Interviewer: The target is a Mut7-C RNAse domain-containing protein from a Candidatus Bathyarchaeota archaeon. Its site spans helices, strands and loops, mixing arginines with aromatic and aliphatic side chains.

Target: MGDPSFILDGMLGSLARWLRIAGYDSIYYRGLDDNLLLVEIMSFSRIMLTRDRELFQRSQKLGLRSMYLESEEVKVQLSHLKTELGVELSATNSRCPRCNGSLRKTPKADVQDLVPAESFNAFDEFWVCGTCSRAYWKGSHWEKIRETLDST

Starting antibody Fv: VH: QVQLQESGPGLVKPSETLSLTCTVSGGSKSISDDDWGWIRQPPGKGLEWIGSILEFGMAEYNPSLKSRVTISVDTSKNQFSLKMNSMTAADTAVYYCAREPEGTVTARRRAGSDPIDYWGQGTLVTVSS VL: QSALTQPPSVSGAPGQRVAISCTGSSATISSVFDVHWYQQLPRTAPKLLIYGGNLNSSGVPDRFSGSQSGTSASLVITGLQPEDEADYFCQSWDKGLNADVFGTGTKVTVL

This is the structural model for those sequences.
Amino acid sequence: MGDPSFILDGMLGSLARWLRIAGYDSIYYRGLDDNLLLVEIMSFSRIMLTRDRELFQRSQKLGLRSMYLESEEVKVQLSHLKTELGVELSATNSRCPRCNGSLRKTPKADVQDLVPAESFNAFDEFWVCGTCSRAYWKGSHWEKIRETLDST
Amino acid sequence: QVQLQESGPGLVKPSETLSLTCTVSGGSKSISDDDWGWIRQPPGKGLEWIGSILEFGMAEYNPSLKSRVTISVDTSKNQFSLKMNSMTAADTAVYYCAREPEGTVTARRRAGSDPIDYWGQGTLVTVSS
Amino acid sequence: QSALTQPPSVSGAPGQRVAISCTGSSATISSVFDVHWYQQLPRTAPKLLIYGGNLNSSGVPDRFSGSQSGTSASLVITGLQPEDEADYFCQSWDKGLNADVFGTGTKVTVL
Repeated sequence: MGDPSFILDGMLGSLARWLRIAGYDSIYYRGLDDNLLLVEIMSFSRIMLTRDRELFQRSQKLGLRSMYLESEEVKVQLSHLKTELGVELSATNSRCPRCNGSLRKTPKADVQDLVPAESFNAFDEFWVCGTCSRAYWKGSHWEKIRETLDST
Repeated sequence: QVQLQESGPGLVKPSETLSLTCTVSGGSKSISDDDWGWIRQPPGKGLEWIGSILEFGMAEYNPSLKSRVTISVDTSKNQFSLKMNSMTAADTAVYYCAREPEGTVTARRRAGSDPIDYWGQGTLVTVSS
Repeated sequence: QSALTQPPSVSGAPGQRVAISCTGSSATISSVFDVHWYQQLPRTAPKLLIYGGNLNSSGVPDRFSGSQSGTSASLVITGLQPEDEADYFCQSWDKGLNADVFGTGTKVTVL
């Protein structure tokens, strides 16, 4: 059994981005028919995360895997997931926080056209999303991301 | 209703640094929970994205400007800011701050830019010697 | 060259239909990248009109509609009204530039 994957309702966009940073395949659902959401859960064995009590109750009646999240605070939500699902929250194998795509460590020579020249010159290690081609590097905010995940 | 208001000098001398602040009001969430952007528009011309600061404090910058631009957040004041070094006459523009709501992905997930759902009024910055 | 090209202007009489194209490439407009549209009335800030390619922002009437196919997007205004006289901009991500980009802009004139 591989790592869990998630589908998150429209009140949980921030959590979706944090789960992606922590390496979990996380689809953020917003504003579409609940039936499309339920089909996605059934088709791909995703755990539904929601702050919508009625949607949660409906998913429970259908026997679907879901969690109701009471807190609006992302750190509390992450801690709750860690406790209830036993997930590991580290930034060692991140997914793209913007689009959920896979990140590949990419040779510096291959990112010259993907990043600003100044970032290219300042850093030696880069990761590129296979879906949207956004490039990432470990700048000053990476330490804060690790501290936040470690504090859960 | 979220409201955004730019503040800062309207006149900057060539080679000096522009510093603008956007004050966010009317929201119930911490400013650090959303993405925020800066966009500019030279008089009579189109829109140019300057950069965005994402949740987590990660910044993305227009490659043409990135060597001169820094975007930062002050959560204690519900503010985010733009600093742009080495200003020239070509940088004369109306500068807008903006909110970029958290990702909008359907069940089939689509990538791309987040929409900008709130814009400030804009502030004209003139670069003149 | 601009990453997203729009006609500089379009015009129509009240009640008519106008369409504004936004022409990109596989780097900017595809089945993966959503296009957003903004209306900028004279001497005002832009306002979100269409997001996700075809979804109207809150308060935007149904006479505005968006679509996206291939490497192009389109904004259509039916029942054109005098208050629609404005500049209109498309927006997308450009994976080649690694940047958000706006279209060149289209001025709509109501005759």

How should we read the trials?

Designer: Every structure and outcome here is predicted, with no measurements behind it. Binder residues carry VH or VL, the others are the target's, and numbering runs sequentially along each chain. Each trial builds on the best design so far and is compared with it.

Interviewer: What does VH A107S do?

Designer: It is predicted to be harmless, but brings no gain and is dropped. This CDR-H3 alanine only grazes target I27, Y29 and E40, and serine grazes the first two, so little seems to depend on it.

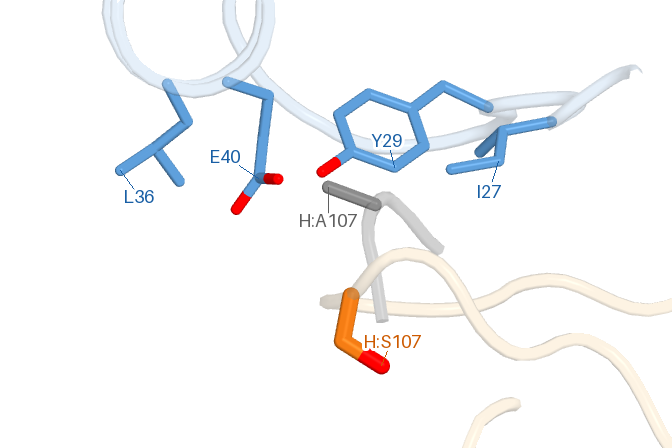
VH A107S beside target I27, Y29 and E40, with the old side chain gray, the new one orange and target residues blue. In every panel, a dashed line is a polar contact in that particular model; some don't hold up in repeat predictions, and the text doesn't count them.

Interviewer: And VH E55Y+G57Q?

Designer: The pair underperforms in silico. In CDR-H2, the glutamate hydrogen-bonds to target S14, and the glycine backbone to H141. The mutant cannot be placed reliably. Crowding is plausible, but neither mutation can be singled out.

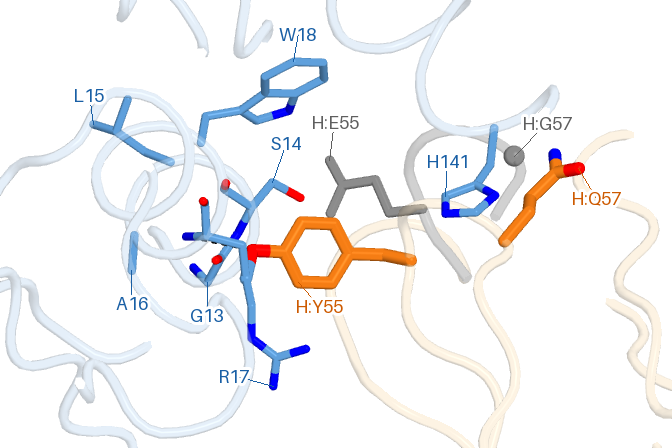
VH E55Y+G57Q with target S14, R17, W18 and H141.

Interviewer: What about VH G112D?

Designer: It is disfavored by the calculation. The glycine backbone hydrogen-bonds to target R134. Aspartate might seem suited to an arginine neighbor, but no dependable structure emerges, leaving the cause open.

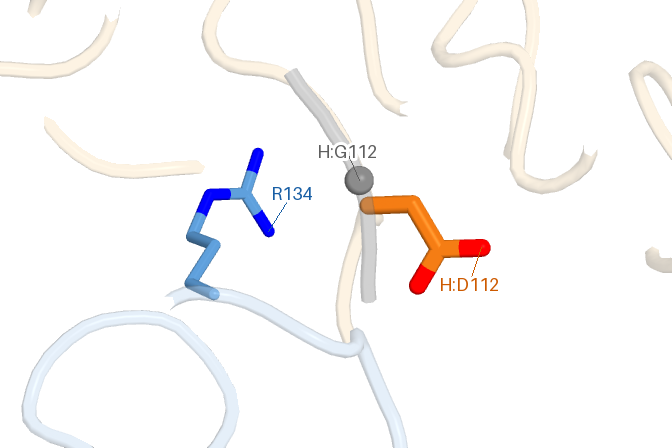
VH G112D with target R134.

Interviewer: VH E102F?

Designer: It outperforms the start in silico and is kept. Glutamate lies against target G13 and S14, whereas phenylalanine reaches G13, R17, Y28 and R98. A ring can rest against both arginine and tyrosine, which may outweigh losing the VH D114 salt bridges and the VH G112 hydrogen bond.

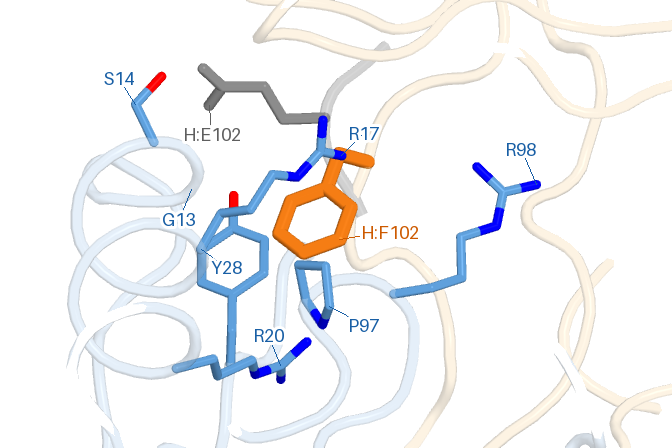
VH E102F with target G13, R17, Y28 and R98.

Interviewer: How does VH E60L + VL D100Y fare?

Designer: It is about as likely to bind, by the model, and is not kept. Leucine gives up salt bridges to target R98 and R134, while VH D114 regains one to R98, perhaps compensating. Neither residue at VL 100 makes lasting target contact.

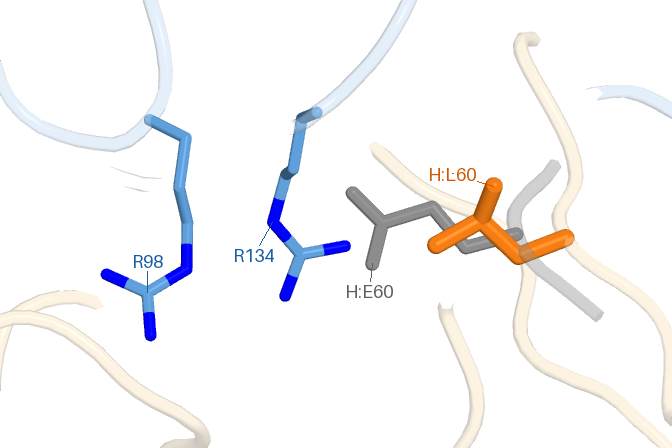
VH E60L with target R98 and R134.

Interviewer: And VH F102K + VL F33Y?

Designer: This design is less likely to bind, by the model. Lysine retains much of the ring's packing but brings a positive charge near target R17. The tyrosine trades contact with C132 for a hydrogen bond to the T131 backbone. Repulsion is a reasonable suspect, though the two effects are not separated.

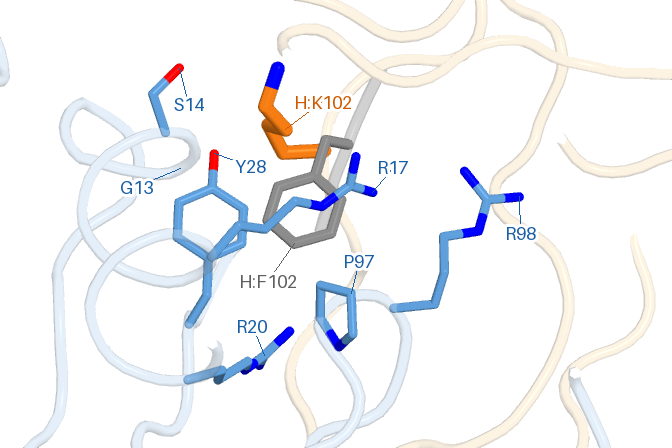
VH F102K with target G13, S14, R17 and Y28.

Interviewer: What about VH F102L + VL N98H?

Designer: It performs about equally in silico, so the best design so far stands. Leucine still meets target G13, R17 and Y28, though not R98, while histidine keeps L114 and adds S133. An aliphatic group may suffice at VH 102, unless the histidine masks a loss.

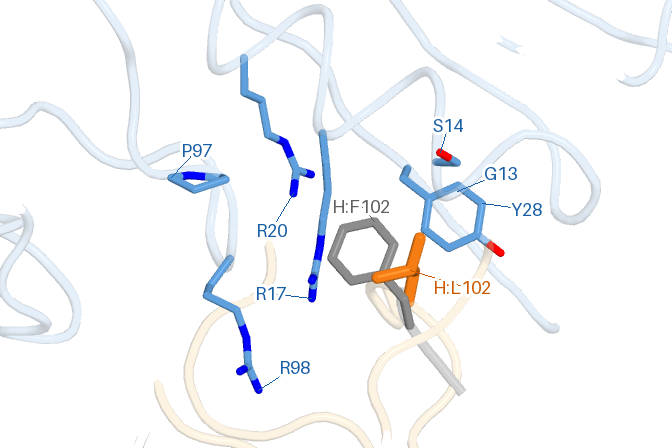
VH F102L with target G13, R17, Y28 and R98.

Interviewer: VH V105S + VL F33L?

Designer: The pair is predicted to be harmless, without earning a place. Neither valine nor serine at VH 105 steadily touches the target here. The leucine loses phenylalanine's contact with target C132, which therefore seems dispensable.

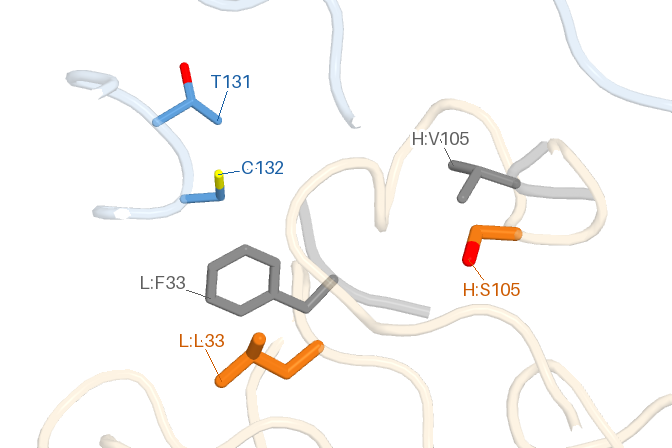
VH V105S + VL F33L with target T131 and C132.

Interviewer: What does VH G103L do?

Designer: It is strongly disfavored by the calculation. The glycine forms a main-chain hydrogen bond with target R30, and the mutant has no trustworthy placement. The loop may need glycine's small size or its unusual backbone angles.

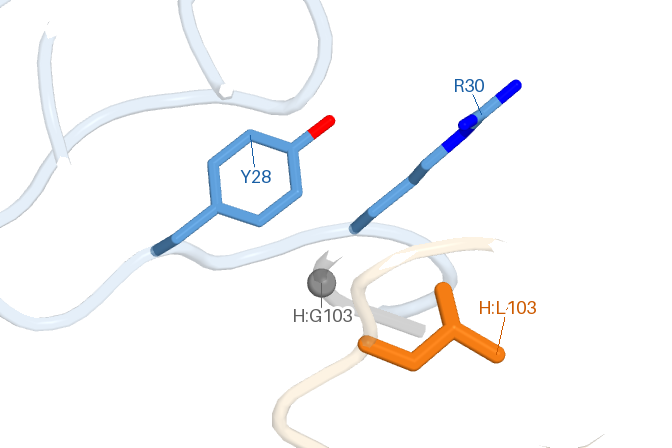
VH G103L with target Y28 and R30.

Interviewer: And VH G112V?

Designer: The calculation neither favors nor disfavors it, so glycine stays. By now that glycine only brushes target R134, and valine lightly touches C99, T131, C132 and R134. Glycine is apparently not essential here, although the earlier aspartate differs in both charge and parent design.

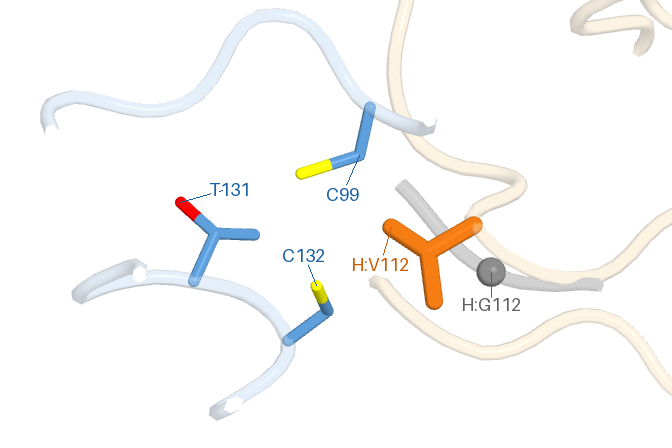
VH G112V with target C99, T131 and C132.

Interviewer: How about VH E55Q+M58F?

Designer: The pair is predicted to be helpful, and both carry forward. Glutamine preserves the hydrogen bond to target S14 and settles against S14 and R17. Methionine touches Y136 and H141, and phenylalanine adds I21, P97, W142 and I145. Elsewhere, VH R108 gains a salt bridge to target E40. Filling the hydrophobic patch is an attractive explanation, but neither mutation is tried alone.

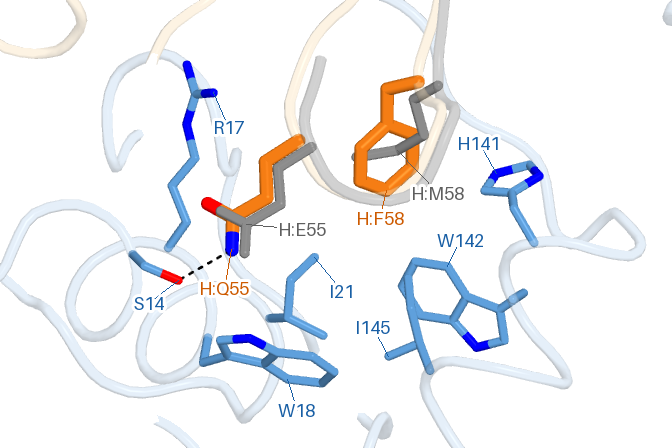
VH E55Q+M58F with target S14, R17, I21, H141, W142 and I145.

Interviewer: VH F102W?

Designer: It underperforms by a wide margin in silico. Tryptophan hydrogen-bonds to the target G13 backbone but loses phenylalanine's contact with Y28 and its backbone bond to R30. VH D34, VH P101 and VH G103 also let go of R30, suggesting that the larger ring displaces the loop.

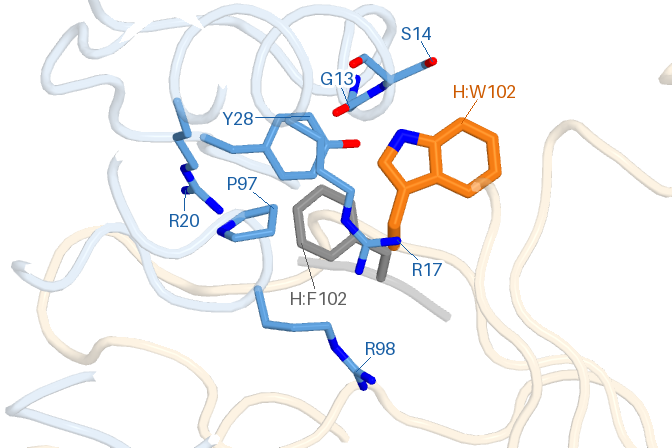
VH F102W with target G13, S14, R17 and Y28.

Interviewer: What about VH T104I?

Designer: It is predicted to be harmful. Both residues merely skim target R30, so local contacts do not explain it. The effect may be indirect, since packing is lost between VH F58 and target I21, VH P101 and R30, and VH V105 and Y29.

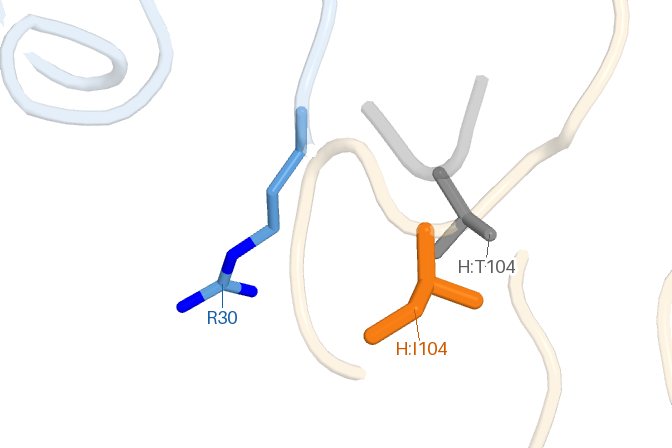
VH T104I with target R30.

Interviewer: And VH F56L+Y61W?

Designer: The pair is favored by the calculation and is kept. Leucine holds on to target R17, W18 and I145 while giving up I21. Tryptophan retains tyrosine's contact with P116 and also reaches W137. That added aromatic surface may help, but the gain belongs to the pair.

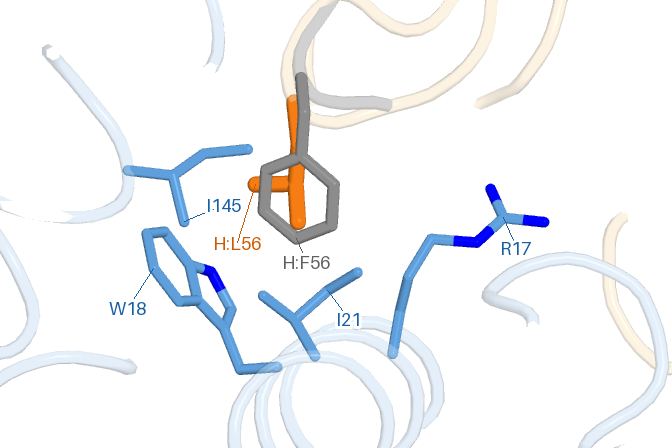
VH F56L with target R17, W18, I21 and I145.

Interviewer: What does VH P101L do?

Designer: The mutant is more likely to bind, by the model, and is retained. Proline hardly reaches target R30 in the preceding design, whereas leucine rests against it. VH T104 gains main-chain hydrogen bonds with Y28 and R30 as VH G103 loses its own, and VH R99 no longer sits near the like-charged R30. Removing proline's constraint may let the loop align with the target strand.

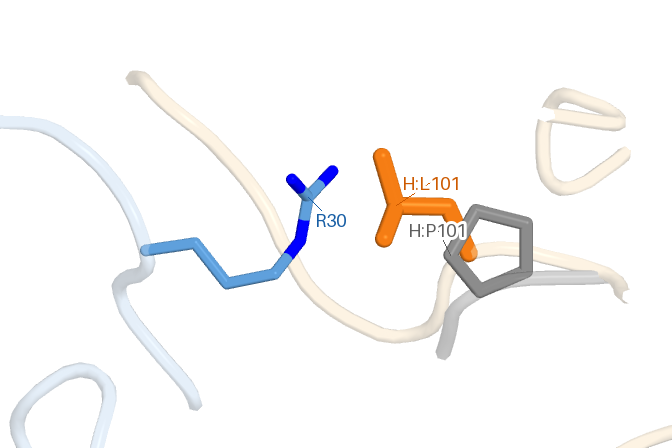
VH P101L with target R30.

Interviewer: Which design is best overall?

Designer: The one carrying VH E55Q+F56L+M58F+Y61W+P101L+E102F. It far outperforms the start in silico, and its interface is predicted with confidence.

Final design: VH: QVQLQESGPGLVKPSETLSLTCTVSGGSKSISDDDWGWIRQPPGKGLEWIGSILQLGFAEWNPSLKSRVTISVDTSKNQFSLKMNSMTAADTAVYYCARELFGTVTARRRAGSDPIDYWGQGTLVTVSS VL: QSALTQPPSVSGAPGQRVAISCTGSSATISSVFDVHWYQQLPRTAPKLLIYGGNLNSSGVPDRFSGSQSGTSASLVITGLQPEDEADYFCQSWDKGLNADVFGTGTKVTVL

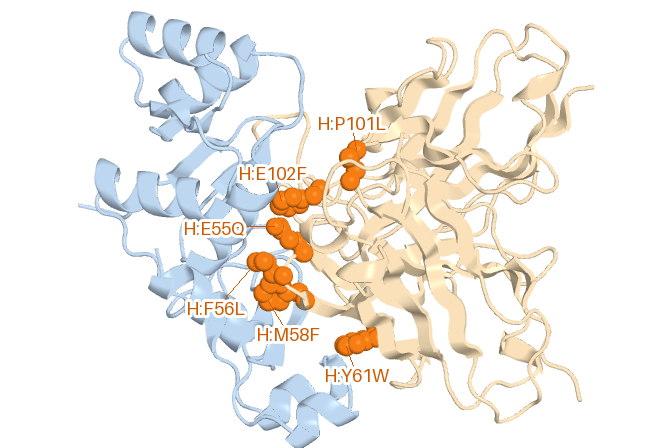
The final complex, with the target pale blue, the binder pale orange and side chains that differ from the start as orange spheres.

Interviewer: What does this target want from a binder?

Designer: The predictions favor hydrophobic packing from CDR-H2 and CDR-H3. The clearest cases, each isolated by a single mutation, are phenylalanine at VH 102 against target G13, R17 and Y28, and leucine at VH 101 against R30. Favored as pairs are VH Q55 bonding to S14 with VH F58 in the patch around W142, and VH L56 on W18 with VH W61 on P116 and W137.

Around these, the model has acidic residues meeting target arginines: VH D35 with R17, and VH E60, VH E100 and VH D114 with R98, though VH E60 appears replaceable. VL W93, VL K95 and VL N98 cover the stretch from target T131 to R134.

The predictions also favor keeping glycine at VH 103 and threonine at VH 104. They argue against tryptophan at VH 102 and aspartate at VH 112 and, from paired changes only, against lysine at VH 102 or tyrosine at VH 55 combined with glutamine at VH 57. Added bulk seems useful only while CDR-H3 can still lie along target Y28 and R30.